Editing a nanobody against a bacterial 4-vinyl reductase 4VR domain-containing protein

The target is a bacterial 4-vinyl reductase 4VR domain-containing protein: MISCTEFIPVYSELFIFLEQQGGKTAVIRFWEHLSDSFLTNLRDLVARKGLAGCYEYWSHTLSDEAADFKMSLDEDSHVFTIEMRRCPSKGRLLEEKSSKIYPDYCLHCDILYRRVLEPLGYEYHIDLSNSGDARCKLVVSEISIKSKAMYNQQE

The starting nanobody, numbered sequentially like the target: QVQLQESGGGVVGPGGSLRLACAFSGRIGIIYELAWFRQTPGEERDFVAAIRYYTGRTSYGDFVEGRFTITRDNAKNTVNLQMNFLKPEDTADYYCAALIYYRGLPAQVYWGQGTQVTVSS

A model of the two together, with the target as the first chain:
Amino acid sequence: MISCTEFIPVYSELFIFLEQQGGKTAVIRFWEHLSDSFLTNLRDLVARKGLAGCYEYWSHTLSDEAADFKMSLDEDSHVFTIEMRRCPSKGRLLEEKSSKIYPDYCLHCDILYRRVLEPLGYEYHIDLSNSGDARCKLVVSEISIKSKAMYNQQE
Amino acid sequence: QVQLQESGGGVVGPGGSLRLACAFSGRIGIIYELAWFRQTPGEERDFVAAIRYYTGRTSYGDFVEGRFTITRDNAKNTVNLQMNFLKPEDTADYYCAALIYYRGLPAQVYWGQGTQVTVSS
Repeated sequence: MISCTEFIPVYSELFIFLEQQGGKTAVIRFWEHLSDSFLTNLRDLVARKGLAGCYEYWSHTLSDEAADFKMSLDEDSHVFTIEMRRCPSKGRLLEEKSSKIYPDYCLHCDILYRRVLEPLGYEYHIDLSNSGDARCKLVVSEISIKSKAMYNQQE
Repeated sequence: QVQLQESGGGVVGPGGSLRLACAFSGRIGIIYELAWFRQTPGEERDFVAAIRYYTGRTSYGDFVEGRFTITRDNAKNTVNLQMNFLKPEDTADYYCAALIYYRGLPAQVYWGQGTQVTVSS
């Protein structure tokens, strides 16, 4: 039986295998499938609660994984932010000496969550520039019609 | 792309009520937010009310002071503005707006043609 701590290296190996079999397209299709099949809780929470749904979802999942993070919801600006100081997924891969790490491993976090959140009316951004240190920054925001209308009047 | 058409404007006395409606037609993308704006001649459009499409959260311009209510009807593809206790300073052209995402394009604001509301003694 593969332990829970071994599943993260298995994910990385699966991505490597999929790319070898069908290129980056195969990997992206798998990530899209995971988003559709395994993120229904996130989708349901955000559909009902908006950005507070993001806060509830990630408060639960990140706390269970002993992640090092700071998370905030600014209700005035409608911006939700996660500053990931030690990602439990990428951090585990960096600790493993016997497994290869898929070069674009962290890109699945862009595809998985963007695919859920954009159809619900949120802008999703993830900064992966520090992913080599198991750090990233995720921002989910509303684009207000009031702010956008100001830009459109100037054009 | 989407087409927006306002209706329900007209002339009413002070303290009166009107209900504006906006209907969507054409190829409707993913709606993020629906809103009403108003404009008097020679001035910029002023924010009246908005409603988030999925959550139903509403917001209002300060001048509304609890007198207006924005609602939407998902089944009819409409957004409405119930305006109560109207004042002469509410006289303006009222515009429906929608913030819409189409695949492959940034979300943008789409406007209706406007409907005139006149509050006269």

Nothing here is measured at the bench; all structures and effects on binding are computed predictions.

The first mutant has valine in place of the binder's Ile100, a CDR3 residue with no lasting target contact. Does this damage binding? It doesn't; predicted binding is about the same, and the starting design remains the parent. Valine also stays off the target, which probably explains the tolerance.

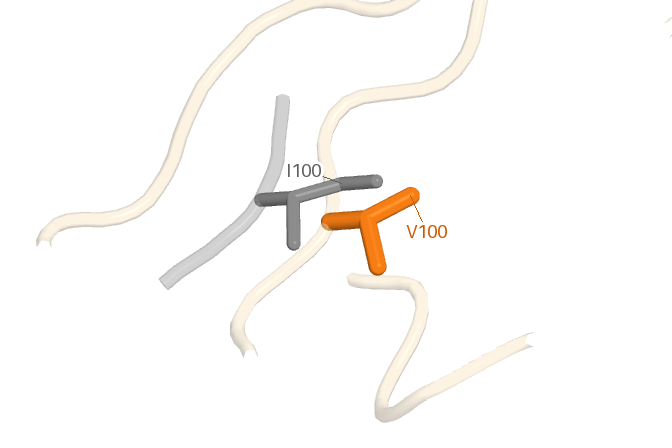
Valine in place of Ile100, with the old side chain gray and the new orange; target residues, blue in other close-ups, are too distant to appear. Here and below, any dashes link polar atoms that lie close in one sampled model; only those that persist from model to model count as bonds in the text.

Binder Val109 in CDR3 rests against target Ile145 and Lys148. Would you expect tryptophan in its place to help engagement? No, it should hinder it greatly. No reliable bound arrangement emerges, perhaps because the large ring cannot fit where valine sits.

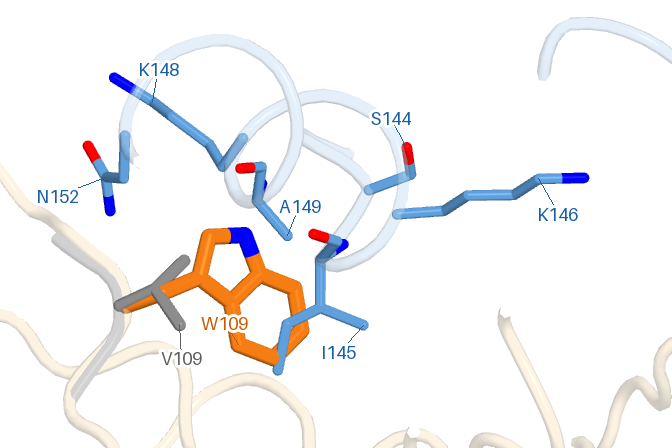
Tryptophan in place of Val109, overlaid on the parent's pose near target Ile145, Lys148 and Ala149.

Would serine in place of binder Ile30, which touches target Pro119 from CDR1, disrupt binding? No, it enhances predicted binding, and this mutant becomes the parent. Serine still meets Pro119, while binder Tyr101 now lies against target Glu118 and hydrogen-bonds to it. A smaller, polar residue may suit this spot.

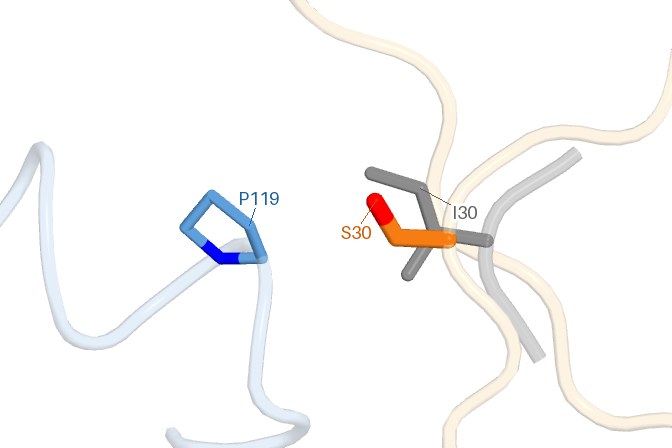
Serine in place of Ile30, beside target Pro119.

Is asparagine in place of the binder's new Ser30, next to target Pro119, a gain or a loss? Seemingly a wash in the prediction, so serine stays. Asparagine keeps the proline contact, but binder Tyr101 lets go of target Glu118, suggesting that this link alone does not explain serine's benefit.

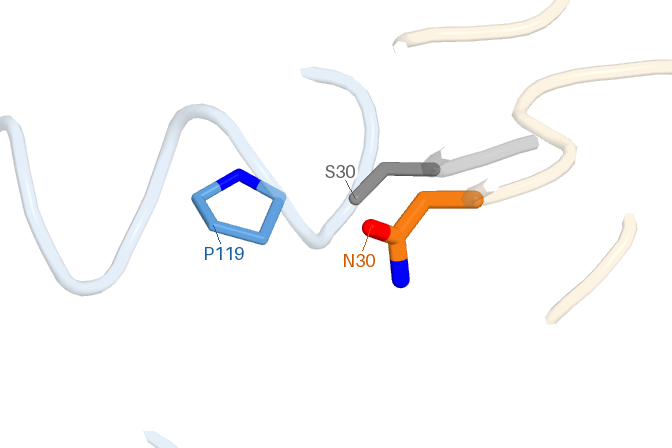
Asparagine in place of Ser30, beside target Pro119.

Binder Tyr54 in CDR2 touches target Ala47 and Leu120. In CDR3, Leu99 lies against target Ile143, Ser144, Ile145 and Lys148, while Tyr101 meets target Glu118 and Pro119. Is there any benefit from glutamate in place of Tyr54, asparagine in place of Leu99 and valine in place of Tyr101? None; the set is a large predicted liability. No convincing complex forms. Losing so much nonpolar surface is a plausible cause, though no single edit can be blamed.

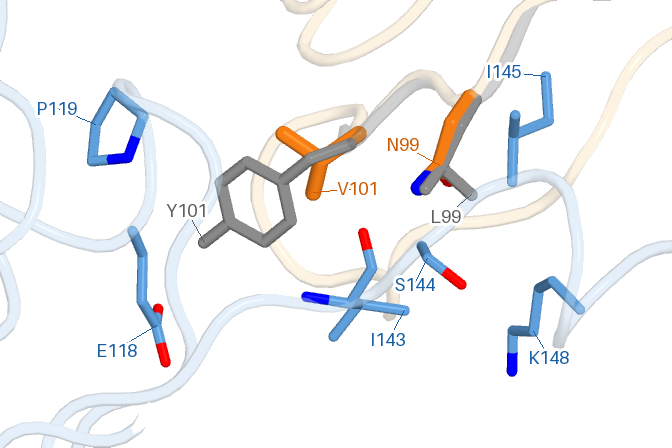
Asparagine in place of Leu99 and valine in place of Tyr101, overlaid on the parent's pose near target Glu118, Pro119, Ile143 and Ile145.

Binder Glu33 in CDR1 hydrogen-bonds to the backbone of target Ile145, Arg57 in CDR2 forms a salt bridge with target Glu142, and Ala107 in CDR3 grazes target Lys148. Do tyrosine, aspartate and glutamate in their respective places weaken or strengthen the grip? They weaken the modelled grip severely. There is no trustworthy pose to inspect, but aspartate might repel Glu142, and either other edit could contribute.

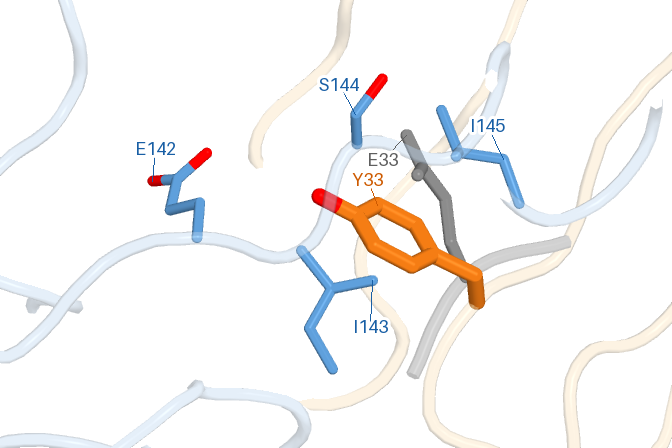
Tyrosine in place of Glu33, with target Glu142 through Ile145.

Does phenylalanine in place of binder Tyr54, against target Ala47 and Leu120, damage binding? It doesn't; computed binding holds steady, and the parent is kept. The ring reaches the same residues, so the hydroxyl seems dispensable.

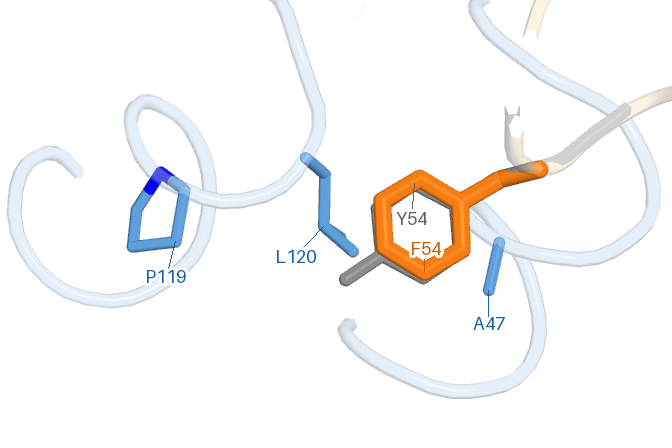
Phenylalanine in place of Tyr54, near target Ala47, Pro119 and Leu120.

Binder Ala97, at the base of CDR3, only brushes target Ile145. Would you expect methionine in its place to help? No, it is predicted to hinder engagement badly. The mutant finds no dependable placement, which suggests there is too little room for a long side chain.

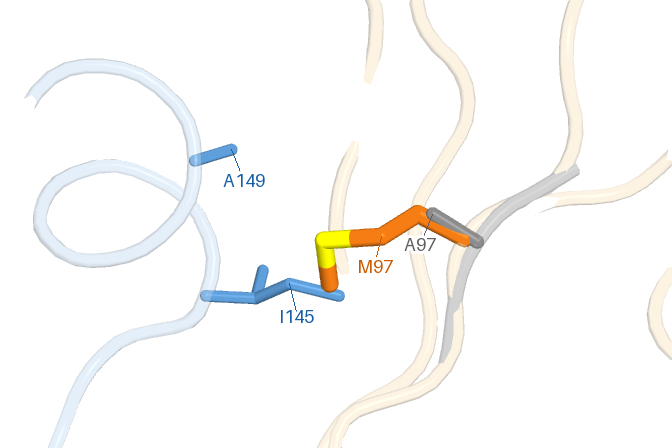
Methionine in place of Ala97, overlaid on the parent's pose near target Ile145 and Ala149.

Would tyrosine in place of binder Glu33, the partner of target Ile145's backbone, disrupt binding by itself? Yes, predicted binding is heavily disrupted. Tyrosine still touches Ile145 but hydrogen-bonds to target Glu142 instead. Despite some new contacts elsewhere, binder Arg52 loses its bond to the backbone of target Ile143, and binder Val109 leaves Ile145. The ring probably unsettles a close fit along this stretch.

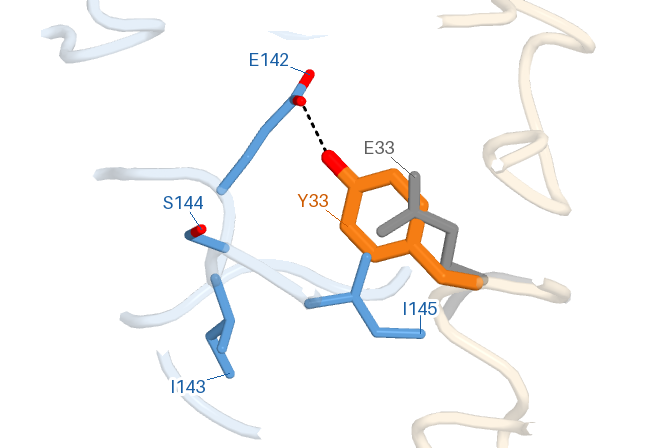
Tyrosine in place of Glu33, beside target Glu142, Ile143, Ser144 and Ile145.

Binder Ser30 touches target Pro119, Tyr102 in CDR3 has no consistent partner, and Val109 meets target Ile145 and Lys148. Any benefit from asparagine in place of Ser30, arginine in place of Tyr102 and isoleucine in place of Val109? Yes, a predicted benefit, and all three pass into the parent. Asn30 keeps Pro119, Arg102 has no steady partner, and Ile109 additionally reaches target Ala149. Binder Tyr32 and Glu44 gain contacts with target Pro119 and Gln153, respectively. Isoleucine's extra carbon may fill a small gap, but its effect is not isolated.

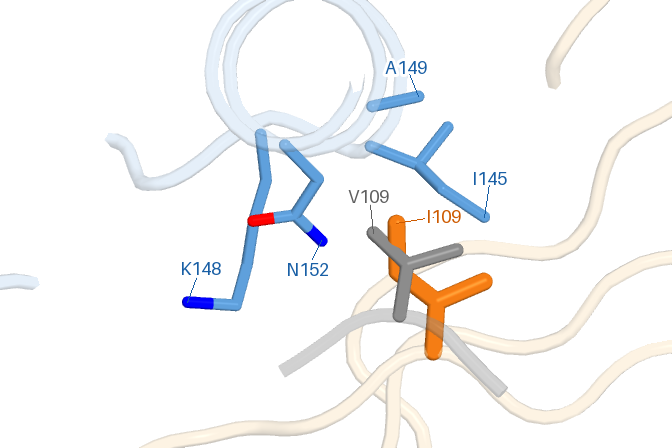
Isoleucine in place of Val109, near target Ile145, Lys148, Ala149 and Asn152.

Is phenylalanine in place of binder Leu99, nestled among target Ile143, Ser144, Ile145 and Lys148, a gain or a loss? A large loss, as modelled. The ring retains only Ile145 and Lys148, and the binder shifts, with Asn30 leaving target Pro119 and Tyr32 leaving target Glu118. The site seems to fit branched leucine better than a broad, flat ring.

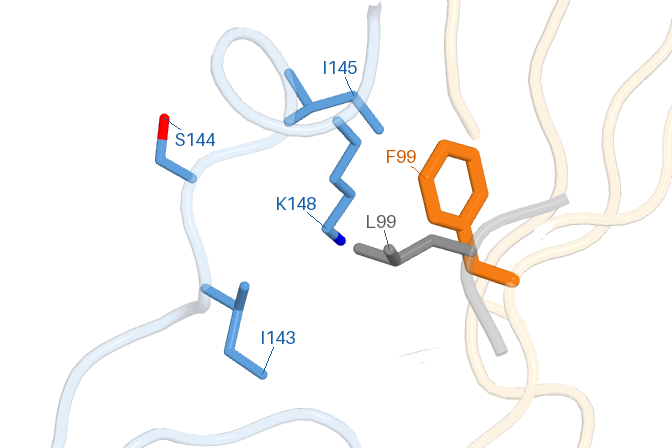
Phenylalanine in place of Leu99, among target Ile143, Ser144, Ile145 and Lys148.

Binder Tyr32 in CDR1 hydrogen-bonds to the backbone of target Glu118 and touches Glu118 through Gly121, plus Ile143. Binder Tyr54 meets target Ala47 and Leu120, and Arg103 in CDR3 sits against the target's similarly charged Arg115. Do aspartate in place of Tyr32, tryptophan in place of Tyr54 and lysine in place of Arg103 weaken or strengthen the grip? They sharply weaken the predicted grip, leaving no credible pose. Burying aspartate's charge or crowding in tryptophan could be responsible, but the effects cannot be separated.

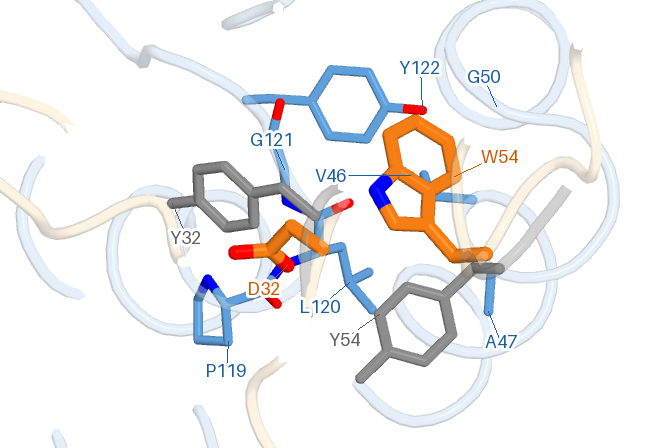
Aspartate in place of Tyr32 and tryptophan in place of Tyr54, overlaid on the parent's pose near target Ala47, Pro119, Leu120 and Gly121.

Does isoleucine in place of binder Tyr32, with its broad contact and its bond to target Glu118, damage binding? It doesn't; predicted binding improves, making this mutant the parent. Isoleucine touches only target Gly121, binder Asn30 leaves target Pro119, and binder Tyr101 loses its hydrogen bond to Glu118. The contacts do not explain the gain.

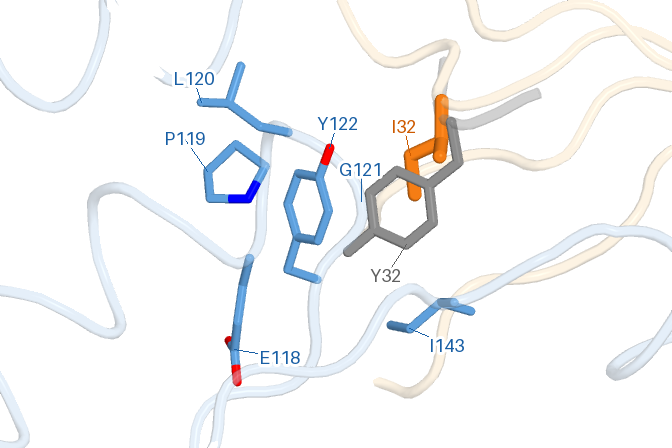
Isoleucine in place of Tyr32, with target Glu118 through Tyr122 and Ile143.

Binder Tyr101 still leans on target Glu118 and Pro119. Would you expect threonine in its place to help? No, it should hinder engagement considerably. Threonine reaches only Pro119, and although binder Asn30 gains a bond to that proline's backbone, framework Phe37 loses target Ile145. The aromatic ring's reach appears to matter.

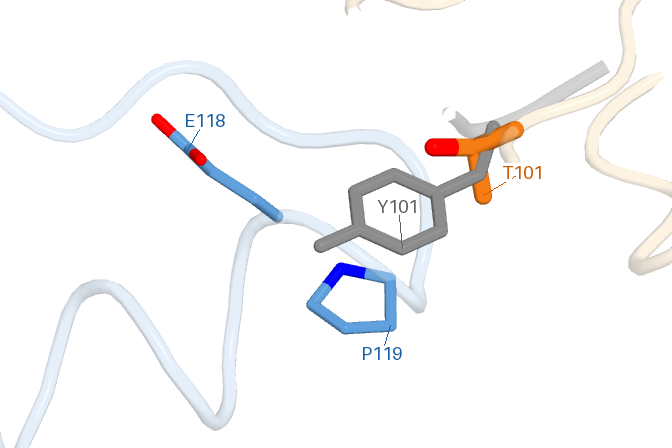
Threonine in place of Tyr101, beside target Glu118 and Pro119.

Would methionine in place of binder Ala35, which sits against target Ile145 at the end of CDR1, disrupt binding? Yes, computed binding falls steeply. Methionine hardly meets Ile145, which also loses its hydrogen bond with binder Glu33 and its contact with binder Phe37. The longer side chain likely pushes the surfaces apart.

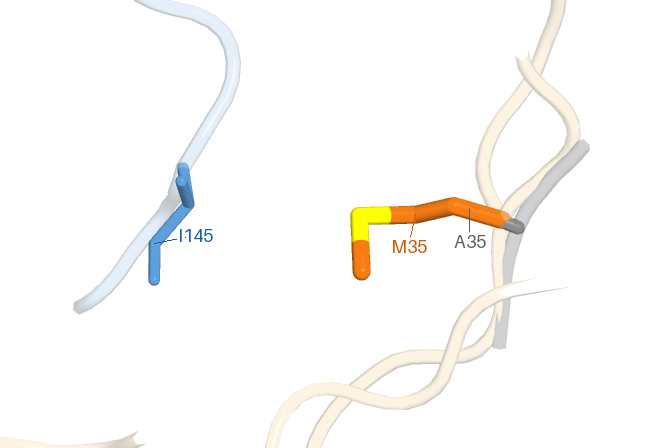
Methionine in place of Ala35, beside target Ile145.

The best design carries Asn30, Ile32, Arg102 and Ile109, and is predicted to bind far better than the start: QVQLQESGGGVVGPGGSLRLACAFSGRIGNIIELAWFRQTPGEERDFVAAIRYYTGRTSYGDFVEGRFTITRDNAKNTVNLQMNFLKPEDTADYYCAALIYRRGLPAQIYWGQGTQVTVSS

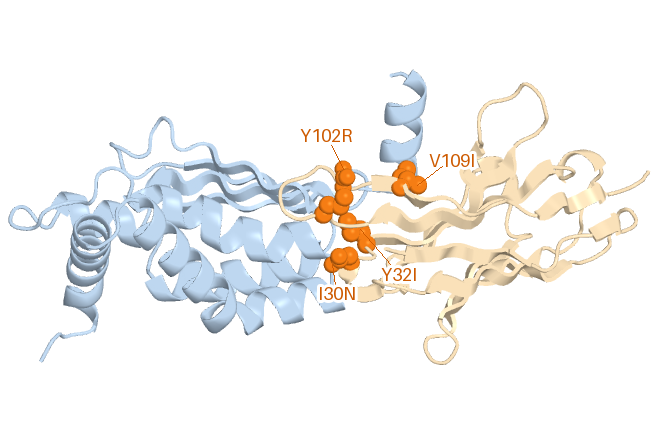
The final complex, with the target pale blue, the binder pale orange and the side chains that differ from the start as orange spheres.

The predictions favor a close fit around target Ile145 and the neighboring Lys148 and Ala149. On the binder, that means glutamate at 33 for the backbone hydrogen bond, small alanines at 35 and 97, leucine at 99 and a modest branched residue such as isoleucine at 109, alongside framework Phe37. Binder Arg52 and Arg57 supply positive charge for target Glu142, though neither is edited alone.

Around target Glu118 through Gly121, the predictions favor aromatic rings at binder positions 54 and 101, isoleucine over tyrosine at 32, and a small polar residue at 30. They disfavor long or aromatic replacements around Ile145 and a short side chain at 101. New negative charges at 32, 54 or 57 also look risky, although that evidence comes only from combined edits.